Scientist: The target is a DUF1257 domain-containing protein from Cyanophyceae, possibly a single domain of it: MSHFQTLRSKLTDIELLKTCLRELGITVQTNTEVRGAGCQRIQADVVAVLEGGYDIGWSRNPNGSLDLVADLWGVASKHNIAELMSSINQKYMLNKTLTAIQQPGLQHARVQVMMQS

The starting nanobody, numbered sequentially along its chain: QVQLQESGGGLVQPGGSLTLSCAASGYTDSILSMGWFRQAPGKENEGVAAIDTSDGSTTYADSVKGRFTISRDNAKDTVYLRMNSLKPEDTAIYYCASLVLDSPEGLPLFYWGQGTQVTVSS

Backbone model:
């Protein structure tokens, strides 16, 4: 069953997204195709390669935001989407906060954010 | 949050027909598509059919194409699965599912019904 969805995400930093995916142990490919049902494929800038023959991708919009691109019904047949998306989002937000703490002039103000997890 | 309630399951002879329905309630404006999965004993969850709420486009598993038809009530948040020419291999628990976009987080997720049993046997 093939039905690619394109959804606007709140993610904007594609390099940070790649780092987060790798830290979660997810195989990352770039500038390649997202697998859907059968032979269905669609191009994406970053691809999370999943077991079971369905992938999740992200592509950069001209305005700087990232669109999620996937055959989500196919992914849901093999994976817990809620847990997967939540894990990616949590890792991304944590790493974004850690990057901000490393900037000069903000270090002491950001320590409490890390402790709240 | 979206709640889904399936109905219409039961026992039917091979070659028979059933129509499943699924009523959605709660924050239904966030639903992007609705459809059906099924799980037979000892088998993986299988997507059966889905319908997009924006343009009404439909998709089907190869195993059910030409036999099953998904439709949506124009008035509201109910989808139907008309199942014709049923086979013993169609025996499963059928789950209604809705794909939503969680507005605060912007994350896709599925809500699931509790399932309805369809049994095809002589």
């Amino acid at each position: 069953m093939s039905h690619f969805q394109t959804l606007r995400s709140k993610l904007t930093d594609i390099e940070l997204l790649k780092t987060c995916l790798r830290e979660l142990g997810i195989t990352v490919q770039t500038n390649t195709e997202v697998r859907g049902a059968g032979c269905q494929r669609i191009q994406a800038d970053v691809v999370a390669v999943l077991e079971g023959g369905y992938d999740i991708g992200w592509s950069r919009n001209p305005n700087g935001s990232l669109d999620l691109v996937a055959d989500l019904w196919g992914v849901a047949s093999k994976h817990n989407i809620a847990e997967l998306m939540s894990s990616i989002n949590q890792k991304y937000m944590l790493n974004k906060t850690l990057t901000a703490i490393q900037q000069p002039g903000l270090q002491h103000a950001r320590v409490q954010v890390m402790m709240q997890s | 949050q979206v709640q889904l309630q399936e109905s219409g399951g039961g026992l039917v002879q091979p070659g028979g027909s059933l129509t499943l329905s699924c009523a959605a309630s709660g924050y239904t404006d966030s639903i992007l598509s609705m459809g059906w999965f099924r799980q037979a004993p000892g088998k993986e969850n299988e997507g059966v059919a889905a319908i997009d709420t924006s343009d009404g486009s439909t998709t089907y598993a190869d195993s059910v194409k030409g036999r099953f038809t998904i439709s949506r009530d124009n008035a509201k948040d109910t989808v139907y699965l008309r199942m014709n020419s049923l086979k013993p291999e169609d025996t499963a628990i059928y789950y209604c599912a809705s794909l939503v976009l969680d507005s605060p987080e912007g994350l896709p997720l599925f809500y699931w019904g509790q399932g309805t049993q369809v049994t095809v046997s002589s």

Colleague: All structures and binding effects here are computed predictions rather than laboratory measurements.

Scientist: How would L101Y, G106M and L107I, together in the binder's CDR3, change the interaction with the target?

Colleague: They are predicted to strengthen it. Leu101 only grazes the target's Leu7, whereas tyrosine rests against it and hydrogen-bonds to the backbone of Arg8. Met106 lies along the target's Arg8, Ser9 and Lys10, which glycine hardly reaches. Ile107 keeps the target's Met85 but gives up Asn89. The added coverage may explain the gain, though no single mutation can take credit yet. All three carry forward in the best design so far.

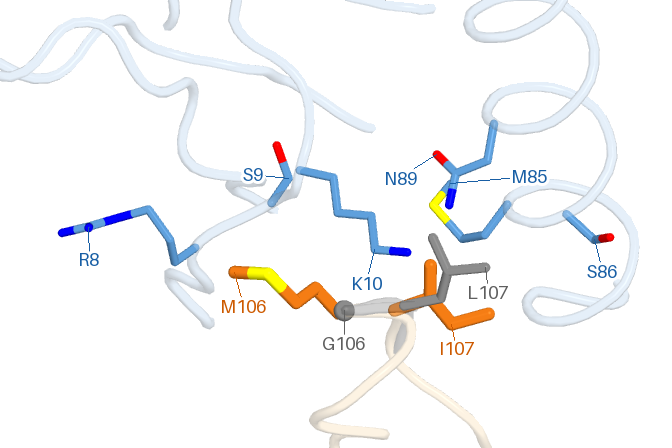
L107I and G106M near the target's Arg8 to Lys10, Met85 and Asn89, with old side chains gray, new ones orange and target residues blue. Each close-up shows one of several predicted models, with close polar atoms joined by dashes; the text follows the consensus of the predictions, so the two can differ.

Scientist: What is the expected binding outcome of P108L, also in CDR3?

Colleague: Probably greatly diminished binding. Pro108 nestles among the target's Leu7, Leu68, Leu72, Ile81 and Met85, and with leucine no reliable complex emerges. Both are hydrophobic, so proline's compact ring and its restraint on the backbone may be what counts.

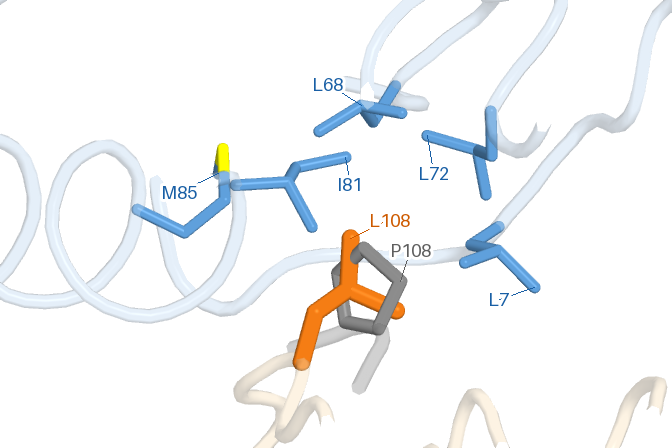
P108L with the target's Leu7, Leu68, Leu72, Ile81 and Met85.

Scientist: Predict the effect of F110V, further along CDR3, on complex formation.

Colleague: It is predicted to be disfavoured. Phe110 spans the target's helical residues Leu72, Trp73, Ala76 and Ile81, while valine reaches only Trp73 and Ile81. Other contacts shift too, but the smaller side chain probably leaves this hydrophobic patch underfilled.

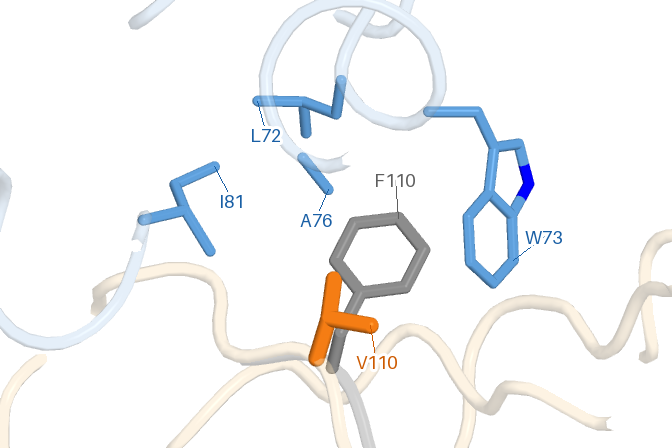
F110V with the target's Leu72, Trp73, Ala76 and Ile81.

Scientist: Does G35F, in CDR1, strengthen binding?

Colleague: No, predicted binding gets much weaker. Gly35 just brushes the target's Trp73, and the phenylalanine variant has no dependable bound arrangement. Glycine may leave room that the tryptophan needs, so a light contact need not mean a gap worth filling.

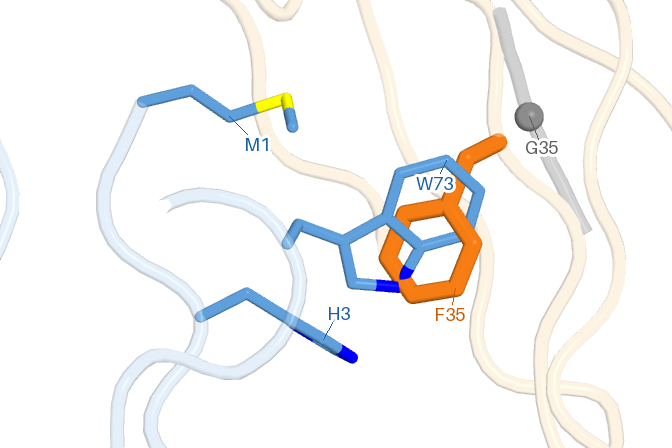
G35F laid onto the earlier design's pose, with the target's Met1, His3 and Trp73.

Scientist: Could you tell me whether F110K is likely to hurt the interaction?

Colleague: Yes, it likely hurts it badly. Phenylalanine's contacts with the target's Leu72, Trp73, Ala76 and Ile81 give way to no convincing complex at all. Burying a charge among nonpolar groups is costly, which may be why lysine fares worse than valine.

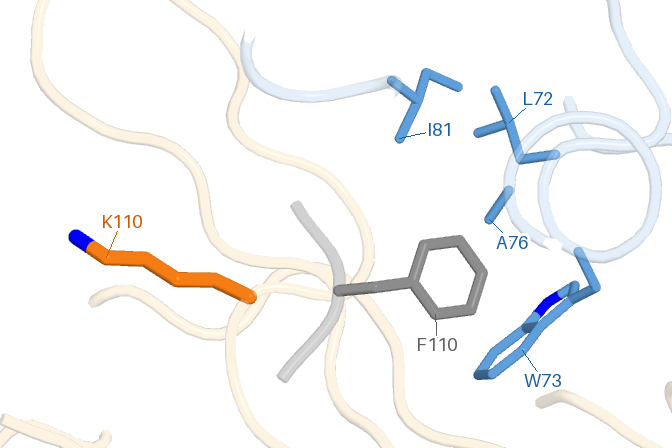
F110K with the target's Leu72, Trp73, Ala76 and Ile81.

Scientist: How would S33N and M34K in CDR1, plus M106Q, change the interaction?

Colleague: They would be expected to weaken it severely. Beforehand, Ser33 hydrogen-bonds to the target's Trp73, Met34 skims that residue, and Met106 covers Arg8 to Lys10. Afterwards, the binder cannot be placed with confidence. Position 34 usually points into a nanobody's core, where lysine could disturb the fold, but the three effects can't be separated.

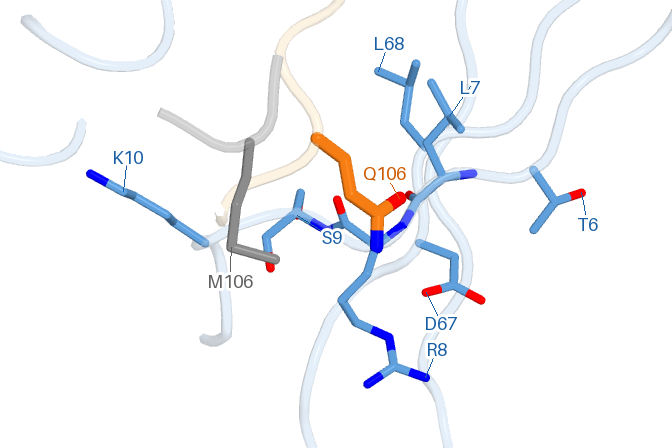
M106Q laid onto the earlier design's pose, with the target's Thr6 to Lys10, Asp67 and Leu68.

Scientist: What is the expected outcome of A97V, at the base of CDR3?

Colleague: Probably diminished binding. Both residues touch the target's Trp73. The binder's Leu99 and Ile107 pick up contacts, but its Pro108 loses the target's Leu7. The branched valine may nudge the loop out of its preferred fit.

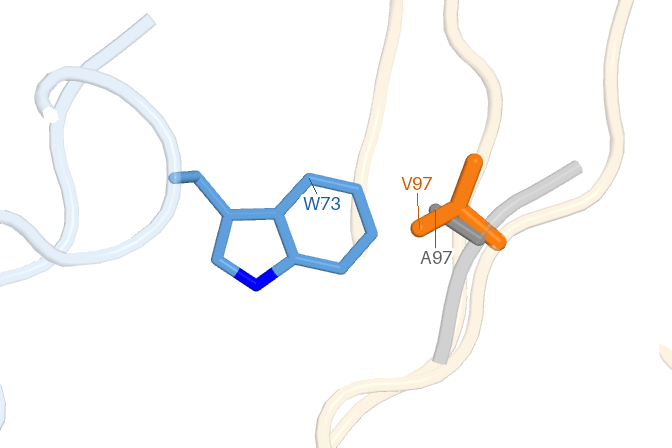
A97V beside the target's Trp73.

Scientist: Predict how M106G affects complex formation.

Colleague: It is predicted to be disfavoured. Restoring glycine removes the packing along the target's Arg8, Ser9 and Lys10, leaving only a glancing contact with Asn89. This isolates one of the first three mutations and suggests that methionine's long, flexible side chain contributes in its own right.

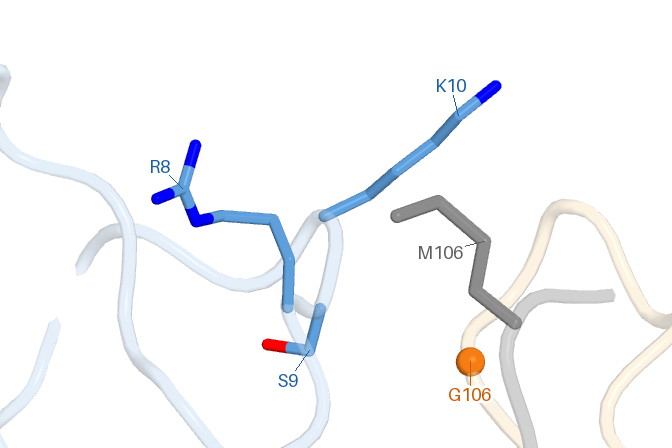
M106G with the target's Arg8, Ser9 and Lys10.

Scientist: Does T59I in CDR2, combined with M106Q and I107Y, strengthen binding?

Colleague: No, modelled binding gets weaker. Ile59 keeps the target's Met1 but loses threonine's contact with His3. Gln106 holds Ser9 and Lys10 but lets go of Arg8, while Tyr107 adds the target's Asn89 to Met85. The binder's Pro108 also slips off Ile81. The losses may outweigh the gain, though no one mutation can be blamed.

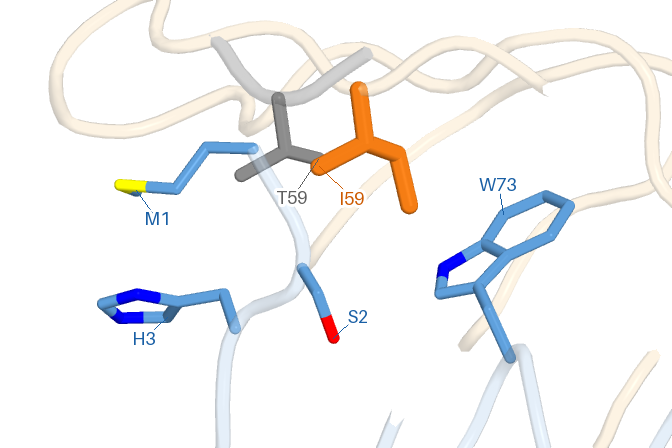
T59I with the target's Met1, Ser2, His3 and Trp73.

Scientist: Is P108T likely to hurt the interaction?

Colleague: Yes, it likely hurts it a great deal. Proline fits the target's hydrophobic cluster around Leu68 and Leu72, but threonine yields no trustworthy pose. Since both a larger nonpolar residue and a small polar one fare badly, the ring's shape and rigidity probably matter.

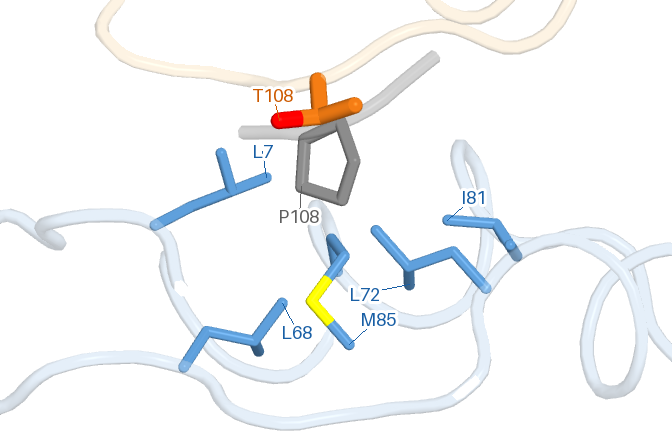
P108T laid onto the earlier design's pose, with the target's Leu7, Leu68, Leu72, Ile81 and Met85.

Scientist: How would D52S, in CDR2, change the interaction?

Colleague: It is predicted to weaken it sharply. Asp52 lies against the target's His3, whereas the shorter, uncharged serine makes no lasting contact. The carboxylate may suit the histidine or help organise CDR2, but the modest contact changes don't fully explain so large a drop.

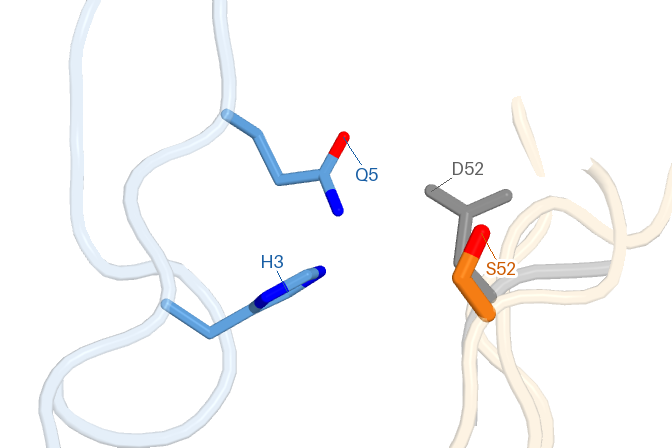
D52S with the target's His3 and Gln5.

Scientist: What is the expected outcome of Y101E?

Colleague: Probably much diminished binding. Glutamate still touches the target's Leu7 but lacks tyrosine's hydrogen bond to the Arg8 backbone. It also puts a charge in place of an aromatic ring beside leucine, so either change could be responsible.

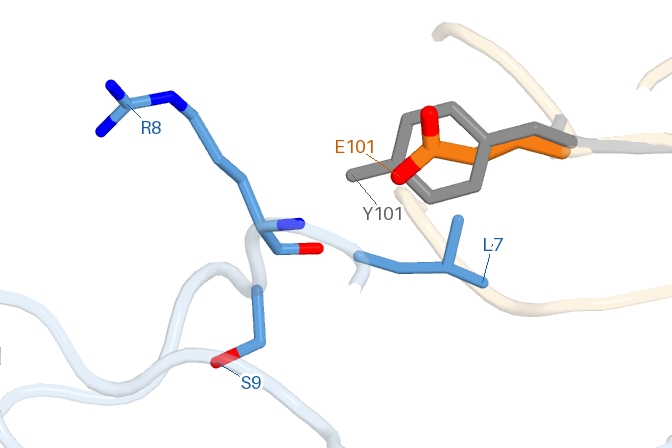
Y101E with the target's Leu7, Arg8 and Ser9.

Scientist: Predict the effect of Y101F on complex formation.

Colleague: It is predicted to be essentially unaffected. Phenylalanine keeps the packing on the target's Leu7 and also lacks the Arg8 hydrogen bond. That bond therefore seems dispensable, and glutamate's penalty more likely reflects its charge or the missing ring. Tyr101 stays.

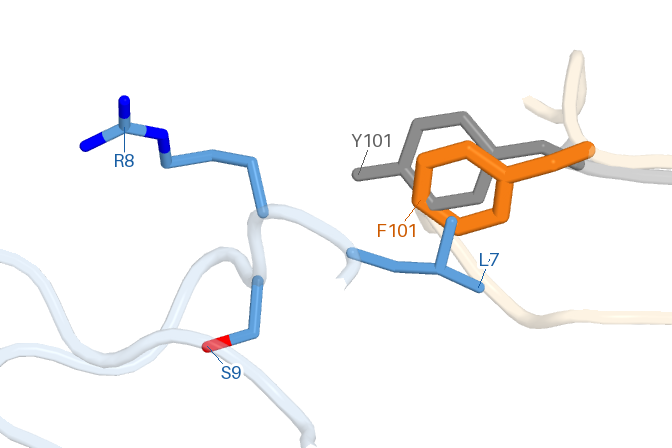
Y101F with the target's Leu7, Arg8 and Ser9.

Scientist: Does P104E, in CDR3, strengthen binding?

Colleague: Yes, it strengthens predicted binding. Proline and glutamate make the same backbone hydrogen bond to the target's Lys10, so the contacts don't explain the gain. A negative charge may complement the target's basic Arg8 and Lys10, or the loop may relax without proline. Glu104 joins the best design so far.

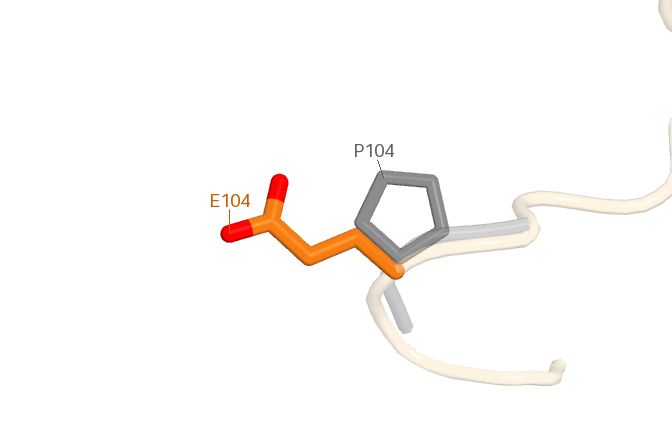
P104E, with no target residue close enough to be drawn.

Scientist: Would I107Q be likely to hurt the interaction?

Colleague: No, it probably stays about the same. Isoleucine leans on the target's Met85, while glutamine instead hydrogen-bonds to Asn89. A polar contact seems to compensate for a nonpolar one along this helix. Ile107 is kept.

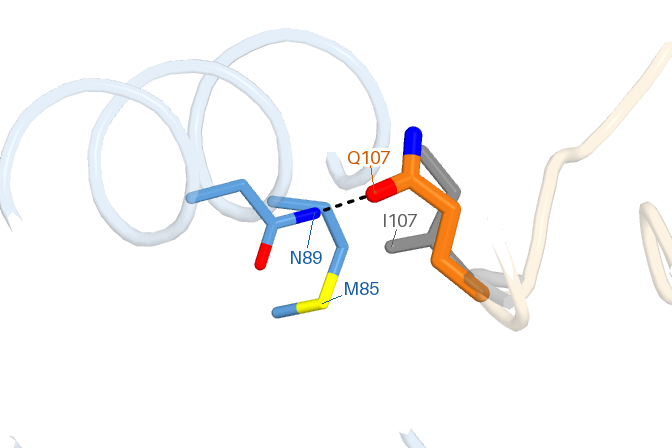
I107Q with the target's Met85 and Asn89.

Scientist: How would L32Y and S33A in CDR1, together with D52N, change the interaction?

Colleague: They are predicted to weaken it greatly. Leu32 sits against the target's Leu7, but tyrosine only grazes Leu7 and Gln5. Ala33 touches the target's Trp73 without serine's hydrogen bond. Asn52 loses even the light contacts that aspartate now makes with His3 and Gln5. That echoes D52S, though any of the three could contribute.

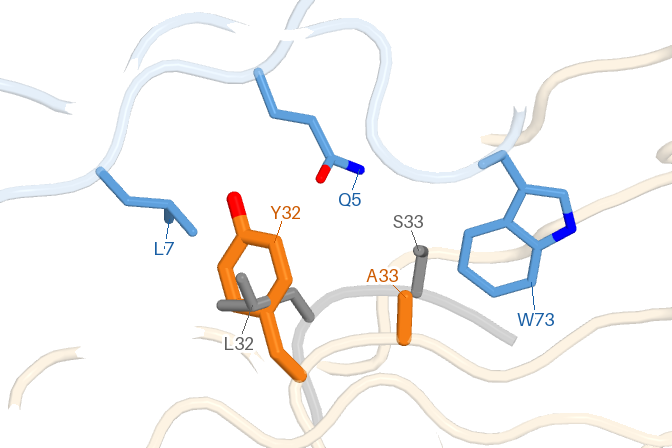
L32Y and S33A with the target's Gln5, Leu7 and Trp73.

Scientist: Which design comes out best overall?

Colleague: The one carrying L101Y, P104E, G106M and L107I, which is predicted to bind far better than the start, with a confidently modelled interface.

Its sequence is: QVQLQESGGGLVQPGGSLTLSCAASGYTDSILSMGWFRQAPGKENEGVAAIDTSDGSTTYADSVKGRFTISRDNAKDTVYLRMNSLKPEDTAIYYCASLVYDSEEMIPLFYWGQGTQVTVSS

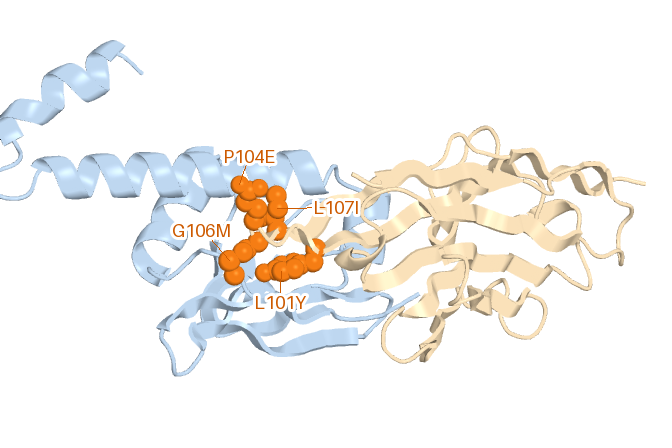
The final complex, with the target pale blue, the binder pale orange and side chains that differ from the start as orange spheres.

Scientist: What does this target want from a binder?

Colleague: The predictions favour close hydrophobic packing by CDR3: proline at 108 among the target's Leu7, Leu68, Leu72, Ile81 and Met85, and phenylalanine at 110 against Leu72, Trp73, Ala76 and Ile81. Around the target's Trp73, they favour keeping the binder's Gly35 and Ala97 small. The binder's Ser33 hydrogen-bonds to that tryptophan and its Leu32 meets Leu7, though neither is changed alone.

Along the target's Leu7 to Lys10, they favour an aromatic ring at binder position 101, methionine at 106 and glutamate at 104. In the final model, the binder's Glu105 and framework Glu44 form salt bridges with the target's Lys10 and Lys78, respectively. Aspartate is preferred at binder position 52, while 107 accepts isoleucine or glutamine.

The changes to avoid, by these predictions, are glutamate at 101, lysine or valine at 110, extra bulk at 35 or 97, glycine at 106, and replacing Pro108 or Asp52.